A phenylalanine on a helix, with small aliphatic residues and arginines nearby, marked the binding site on this bacterial type II toxin-antitoxin system RelE/ParE family toxin. The binder was an antibody Fv, numbered here sequentially along each chain. All structures and binding effects described below were computed, and none was measured.

Target: MAWRVEFSTPASEELFSLDVAVQRRIAKYLRDRISTEKDPRRFGKPLLGDKKGLWCYRVGDYRLISLIKESVKIVTIFRVGHRRNIYD

Starting Fv: VH: QVQLQQSGAELVKPGASVKLSCKASGYTFTSYIMYWVKQRPGQGLEWIGEINFGNGNRNFNEKFKSKATLTVDKSSSTAYMQLSSLTSEDSAVYYCTRLRRIQYWGQGTLVTVSA VL: DIQMTQSPASLSVSVGETVTITCRASENVIIFLAWYQQKQGKSPQLLVYAANKLADGVPSRFSGSGSGTQYSLKINSLQSEDFGSYYCQHGSDVVITFGGGTKLEIK

Computed backbone of the complex, before any changes:
């Protein structure tokens, strides 16, 4: 079964506030690399410290903060933002 | 309130051209994409293409690439679509729209191609 | 181009019934899937974006679901103002495609 990608409501709002070209780049990244049969952790990096247990994907200058739910094979995106703004 | 005001209905002859307009008002955008959509009577929606107000970049549905010409006038916040070499297949309502999270649709312009 | 296959093409139902409309994409569209309502003689209006998020002002009886290539719009407890046409649309690529539409008629 291929992994599925979901967005939290705040992450959806962040995504759809972005320029359309950036939205298209993020869609392609998720389709080609994450929402596949393969382990989604072969891309991105784990977060550390107070964000332990979360995973970060990089798409150009943008970051996707996610939780990988192995038991149901779902990657849930909680934040979408420019690398300068994602830290808060 | 943001509005997309489209030009009035057109009755035109086969072989002619028509230029439709879509004026944005109520909100000034520094850069955005205007989309154009076709709907024949009793039928579904077809995407024609898009134009970026900021840089003039265009993308088209291949079906409409030789039919439609998209332009913008930034100073008047108006997008234009010219349809050339009209046939009865071009009789439809044409919408302009902005397809972001908050969407705005023009009221549509009816084009009737009749001999 | 990503093809969108929408079903059923038309549906005749009574007020109070629950309706499900489906949309199949030829390729994975992730969450870049929207649903529109169009009442006769009016412009389309956004109902659902990101596959399952309601647009502002849309009644909670509408809901979207799905992932990958299979998506659904559900209308619980249909109201008389819900008749019209419904379209799915993907925006996950440069080319945008609408589904063929579903005409919802009230008995």
């Amino acid at each position: 079964m291929a992994w599925r990608v979901e967005f939290s409501t705040p992450a959806s709002e962040e995504l759809f506030s972005l320029d359309v070209a950036v939205q298209r780049r993020i869609a392609k990244y998720l389709r080609d690399r994450i929402s596949t049969e393969k382990d989604p952790r072969r891309f991105g990096k784990p977060l550390l410290g107070d964000k332990k247990g979360l995973w970060c994907y990089r798409v150009g200058d943008y970051r996707l903060i996610s939780l990988i739910k192995e038991s149901v094979k779902i990657v849930t995106i909680f934040r979408v933002g420019h690398r300068r703004n994602i830290y808060d | 309130q943001v509005q997309l005001q489209q030009s009035g209905a057109e009755l035109v002859k086969p072989g002619a051209s028509v230029k439709l307009s879509c004026k944005a008002s109520g909100y000034t955008f520094t850069s955005y994409i205007m989309y154009w959509v076709k709907q024949r009577p009793g039928q579904g929606l077809e995407w024609i293409g898009e134009i970026n107000f900021g840089n003039g970049n265009r993308n088209f549905n291949e079906k409409f690439k030789s039919k439609a010409t998209l332009t913008v006038d930034k100073s008047s916040s108006t997008a234009y679509m010219q349809l050339s070499s009209l046939t009865s297949e071009d009789s439809a309502v044409y919408y302009c729209t902005r397809l972001r999270r908050i969407q705005y649709w023009g009221q549509g312009t009816l084009v009737t191609v009749s001999a | 181009d990503i093809q969108m296959t929408q079903s059923p093409a038309s549906l005749s139902v009574s007020v109070g019934e629950t309706v499900t409309i489906t949309c199949r994409a030829s390729e994975n569209v992730i969450i870049f899937l929207a649903w529109y309502q169009q009442k006769q003689g009016k412009s389309p209006q956004l109902l659902v974006y990101a596959a399952n998020k309601l647009a502002d002002g849309v009644p909670s009886r509408f809901s979207g679901s799905g992932s990958g290539t299979q998506y659904s719009l559900k209308i619980n407890s249909l109201q008389s103002e819900d008749f019209g046409s419904y379209y799915c649309q993907h925006g996950s690529d440069v080319v945008i495609t609408f589904g063929g539409g579903t005409k919802l008629e009230i008995k």

Binder residues are labelled heavy or light, and all others belong to the target. At the start, light F32, light Y49 and light A50 surrounded target F16, while light I30 lay against V5, L30 and R31, and light I31 against F7. Light N28 hydrogen-bonded to S35, heavy I33 touched V20, and heavy E50 formed a salt bridge with R24. Each design added swaps to the incumbent, the best sequence up to that point.

Design 1, heavy R100K + light F32L + light K53R, was predicted to improve binding and became the incumbent. Light R53 traded the lysine's hydrogen bonds to T9 and the F7 backbone for a salt bridge with E13, and light E27 gained one with R31. Light L32 kept only F16 among the ring's former partners, and heavy K100 lost a hydrogen bond to the L18 backbone. The new charge pairs may have outweighed these losses, though no swap was tested alone.

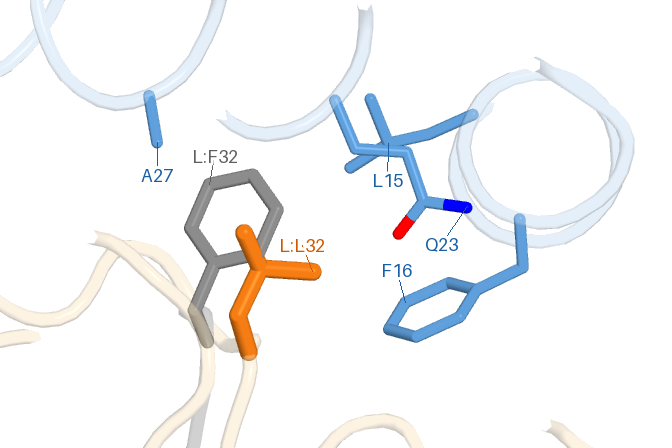
Light F32L beside target L15, F16, Q23 and A27, with the old side chain gray, the new one orange and target residues blue. Dashes in these pictures mark polar contacts in a single prediction; the text follows the consensus of the predictions, so the two can differ.

Design 2, heavy Q103F + light I30L + light D93G, was predicted to impair binding severely. Light I30 had nestled among F7, A27, L30 and R31, and light D93 had made a backbone hydrogen bond to R24, whereas heavy Q103 had no stable partner. The variant could not be placed reliably, so the cause remained unclear.

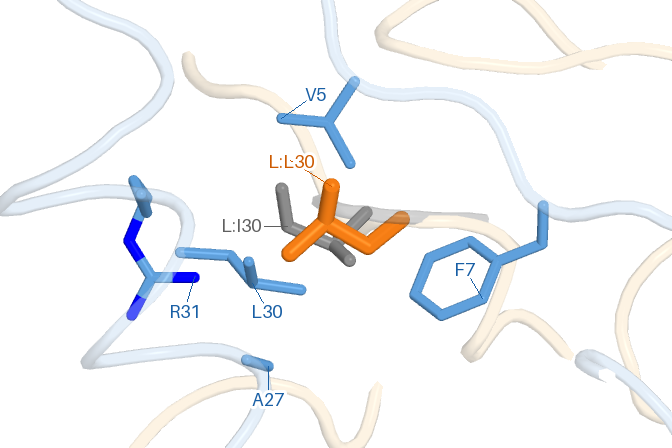
Light I30L with target V5, F7, A27, L30 and R31.

For design 3, light V29T + light I30S + light L32T, the prediction was greatly impaired binding. None of the new side chains held a lasting contact, the pose shifted, and light N28 let go of R31 and S35. Small polar groups were probably poor substitutes for the hydrocarbon that had covered F7, L30 and F16.

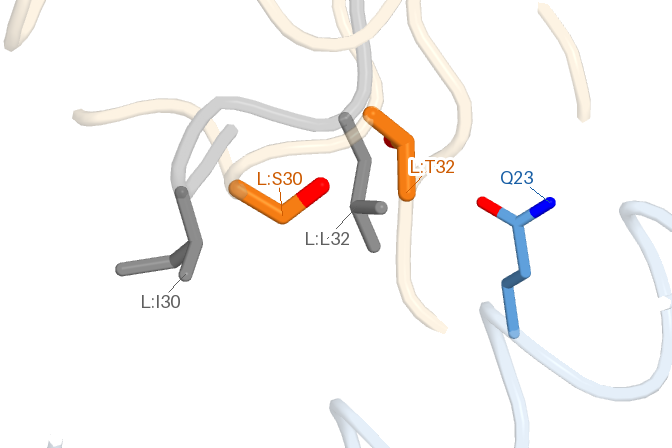
Light I30S and light L32T near target Q23, with the old binder laid onto the new pose.

Heavy Y35N + light G91R, design 4, was predicted to impair binding. Where the glycine had only brushed R24, light R91 lay against F16 and V20 and hydrogen-bonded to Q23. Heavy position 35 stayed marginal, other heavy-chain contacts appeared, and light I30 lost A27. With so much gained, the contacts did not readily explain the result.

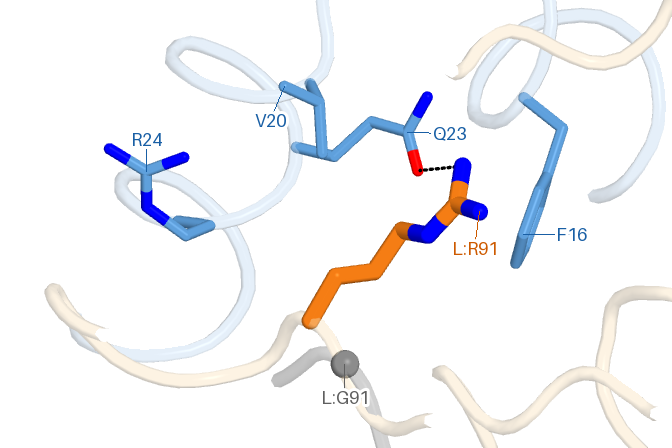
Light G91R among target F16, V20, Q23 and R24.

Design 5 paired light I31L + light I96M and was predicted to impair binding. Light I31 had rested on F7 and S12, but leucine merely grazed F16, and light N28 lost R31 and S35. Light M96 did settle against R24. Isoleucine branches closer to the backbone than leucine, a shape that may have fitted better beside F7.

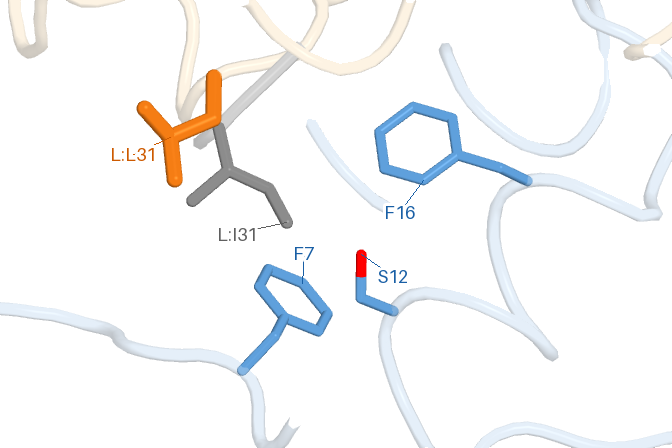
Light I31L with target F7, S12 and F16.

With heavy K100M + light V94W, design 6 was predicted to impair binding sharply. The original residues had only skimmed V20 and R24, respectively, and no dependable model of the new complex emerged. The lost charge or the bulky tryptophan could have been responsible, but such faint contacts could not settle it.

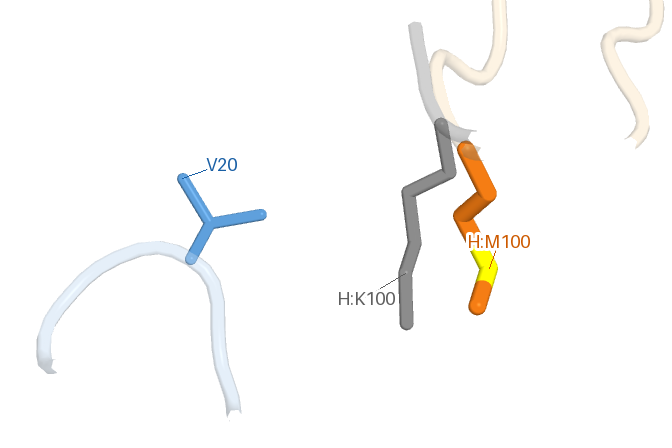
Heavy K100M near target V20, with the variant laid onto the earlier design's pose.

Design 7, light I30L + light S92F + light V94P, was predicted to impair binding. Light L30 kept A27 and R31 but no longer reached F7 or target L30, and light N28 lost its hydrogen bond to S35. Light F92 replaced the serine's hydrogen bonds to R31 with packing against A27, K28 and R31, while light position 94 remained at the fringe of R24. Poorer filling of the hydrophobic patch by F7 was a plausible cost.

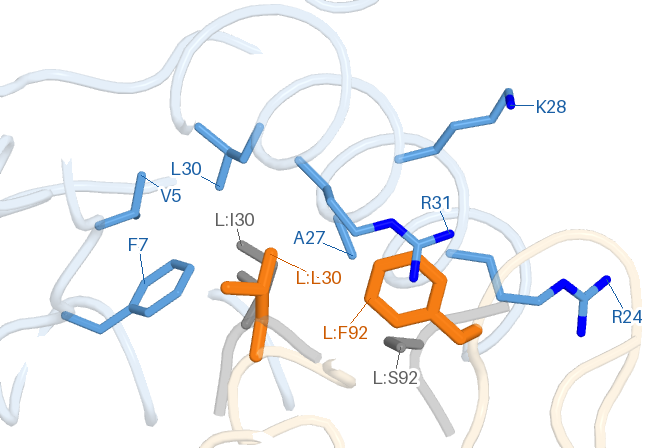
Light I30L and light S92F with target F7, A27, K28, L30 and R31.

Heavy I33V + light L32Q made up design 8, for which binding was predicted to be badly impaired. Heavy I33 had been in glancing contact with V20, and light L32 had leaned on F16. A polar amide may have suited that aromatic surface poorly, although the variant's placement was too uncertain to show this.

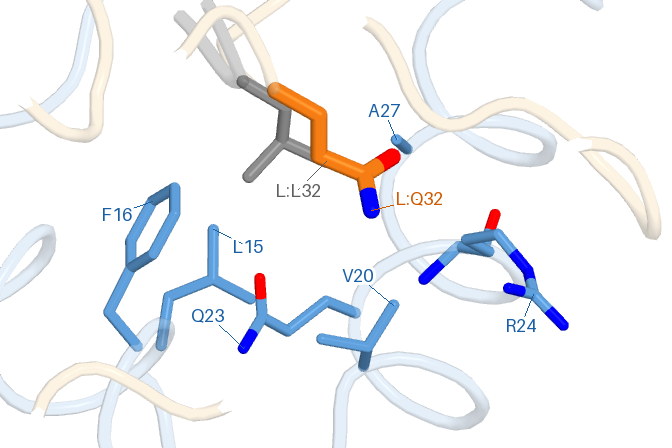
Light L32Q with target L15, F16, V20, Q23, R24 and A27.

In design 9, light I30L + light D93G + light V94P was predicted to impair binding. Light G93 preserved the backbone hydrogen bond to R24, which needed no side chain, and light P94 made one too. However, leucine at light 30 again lost F7, and light N28 again lost its packing on R31 and its bond to S35, suggesting a disturbed light CDR1.

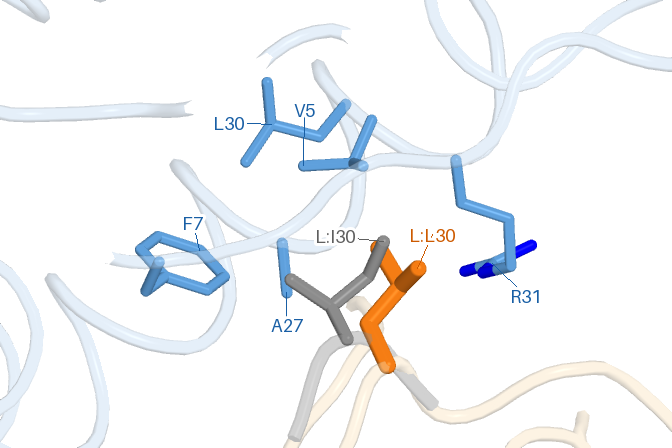
Light I30L beside target V5, F7, A27, L30 and R31.

Design 10, light S92F + light V94P, was predicted to improve binding, and both swaps were carried forward. In place of the serine's hydrogen bonds, light F92 spread across A27, K28 and R31; the long stems of lysine and arginine can offer a ring a good surface. Light P94 still only grazed R24, while light L32 gained A27 and light R53 gained T9. This design differed from design 7 only in keeping light I30, which isolated the leucine as the predicted liability there.

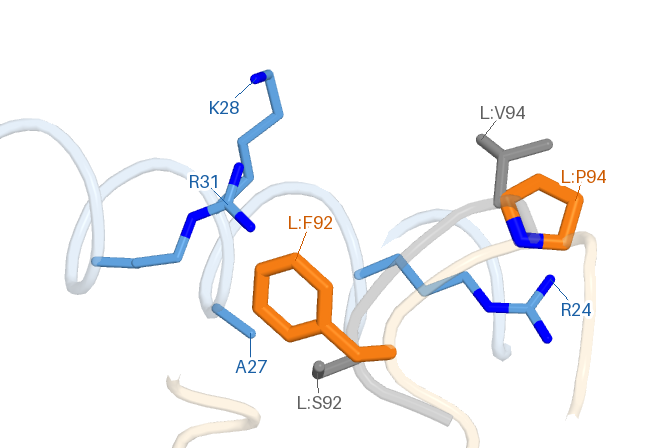
Light S92F and light V94P with target R24, A27, K28 and R31.

Light I31A + light D93Y, design 11, was predicted to impair binding greatly relative to the new incumbent. Light I31 had by then been touching F7, S12, L15 and F16, a surface alanine could hardly cover. Tyrosine also removed a negative charge from light 93, which had made a backbone hydrogen bond to R24. Either swap could have mattered, and there was no trustworthy pose to inspect.

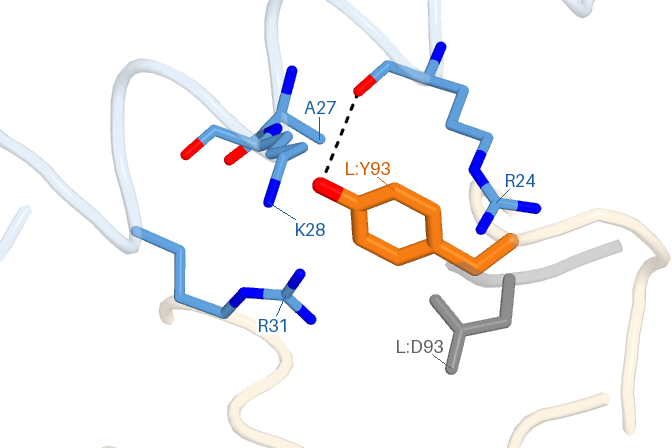
Light D93Y with target R24, A27, K28 and R31.

Design 12 combined light I30L + light G91V + light D93G, and predicted binding was severely impaired. Light L30 kept only a tenuous touch on F7, A27, target L30 and R31, and light N28 lost R31 and S35. Light V91 exchanged a backbone hydrogen bond to R24 for packing on V20 and R24, while light G93 retained its backbone bond. The loosened light CDR1 again looked like part of the cause.

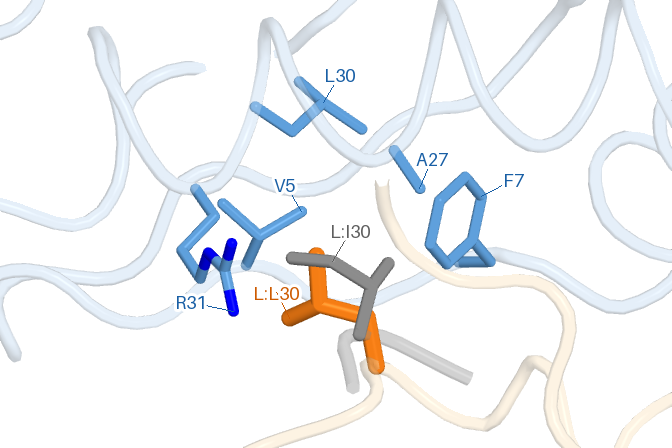
Light I30L alongside target V5, F7, A27, L30 and R31.

Heavy R101K + light P94G, in design 13, was predicted to impair binding by a wide margin. The replaced residues had scarcely met S17 and R24, respectively, and the variant found no convincing placement, so contacts gave no explanation. Exchanging rigid proline for flexible glycine may have unsettled light CDR3.

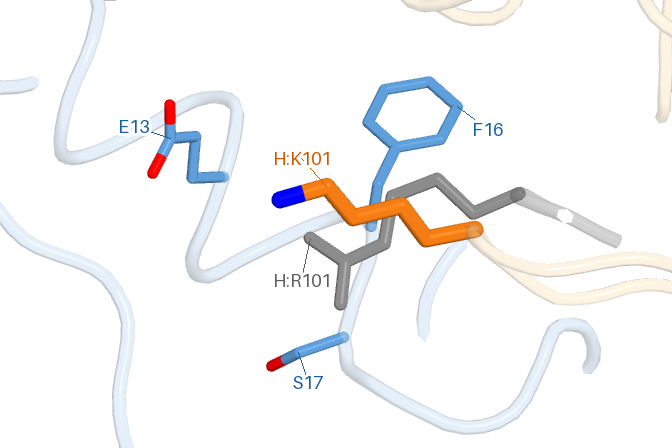
Heavy R101K near target E13, F16 and S17.

Design 14, heavy L99Y + light V95P, was predicted to improve binding and took over as the incumbent. Heavy Y99 reached V20, where leucine had made no stable contact. Heavy I33 also closed on V20, and heavy Y35 hydrogen-bonded to R24. Backbone bonding to R24 passed from light G91 and light D93 to light F92. Light position 95 stayed clear of the target, so any contribution from proline was presumably through loop shape.

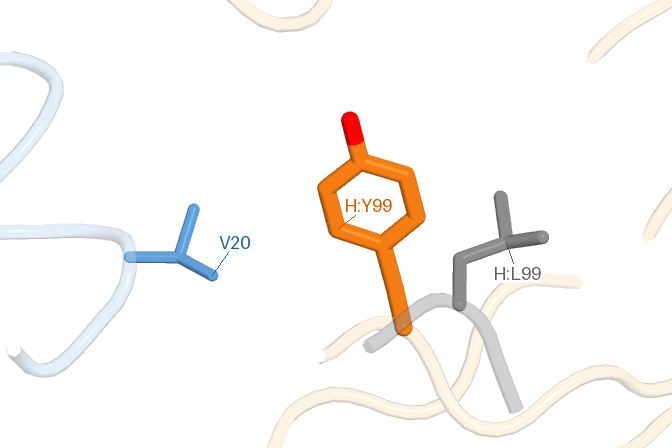
Heavy L99Y beside target V20.

Light L32F + light G91T, design 15, was predicted to leave binding about unchanged, and the incumbent stayed. The restored ring added L15 and Q23 to the leucine's F16 and A27, while light T91 only brushed F16. Heavy Y35 and light F92 lost their hydrogen bonds to R24, which may have cancelled the extra packing.

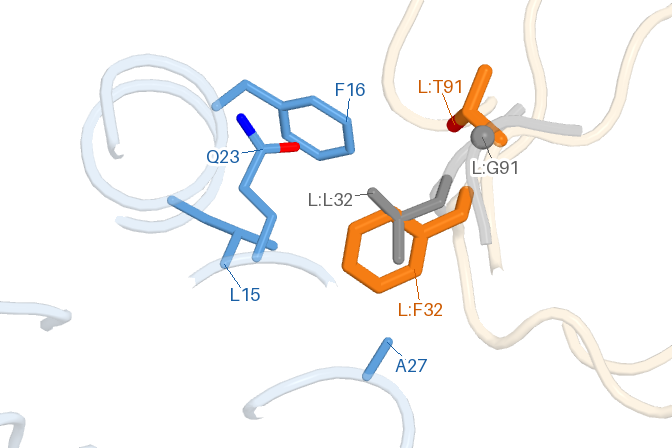
Light L32F and light G91T with target L15, F16, Q23 and A27.

The best overall was design 14, which had a confidently modelled interface and was predicted to bind far better than the start. It carried heavy L99Y + R100K and light F32L + K53R + S92F + V94P + V95P.

Final Fv: VH: QVQLQQSGAELVKPGASVKLSCKASGYTFTSYIMYWVKQRPGQGLEWIGEINFGNGNRNFNEKFKSKATLTVDKSSSTAYMQLSSLTSEDSAVYYCTRYKRIQYWGQGTLVTVSA VL: DIQMTQSPASLSVSVGETVTITCRASENVIILLAWYQQKQGKSPQLLVYAANRLADGVPSRFSGSGSGTQYSLKINSLQSEDFGSYYCQHGFDPPITFGGGTKLEIK

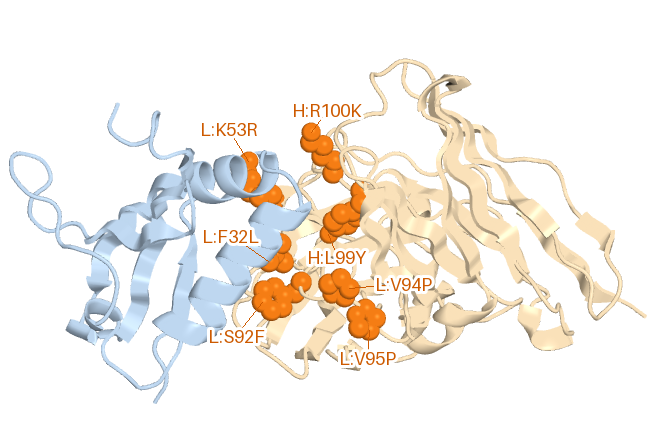
The whole final complex, with the target pale blue, the binder pale orange and side chains that differ from the start as orange spheres.

The predictions favored hydrophobic cover from the light chain: isoleucine at light 30 against F7, A27, L30 and R31, isoleucine at light 31 against F7, and leucine or phenylalanine at light 32, joining light Y49 and light A50 around F16. They also favored aromatic rings at light 92, over A27, K28 and R31, and at heavy 99, over V20. Each ring arrived with a proline, at light 94 and light 95 respectively, so the credit was shared.

Around this core, the favored design matched the target's charges, with heavy E50 at R24, light E27 at R31, light D93 at K28 and R31, and light R53 at E13. Heavy Y35 and light N28 supplied hydrogen bonds to R24 and S35, and the latter bond was missing from every design with impaired predicted binding that could be placed. The clearest swap to avoid was light I30L. With less certainty, since other swaps accompanied them, the predictions also disfavored polar residues at light 30 or 32, leucine or alanine at light 31, arginine or valine at light 91, tryptophan or glycine at light 94, and loss of the aspartate at light 93.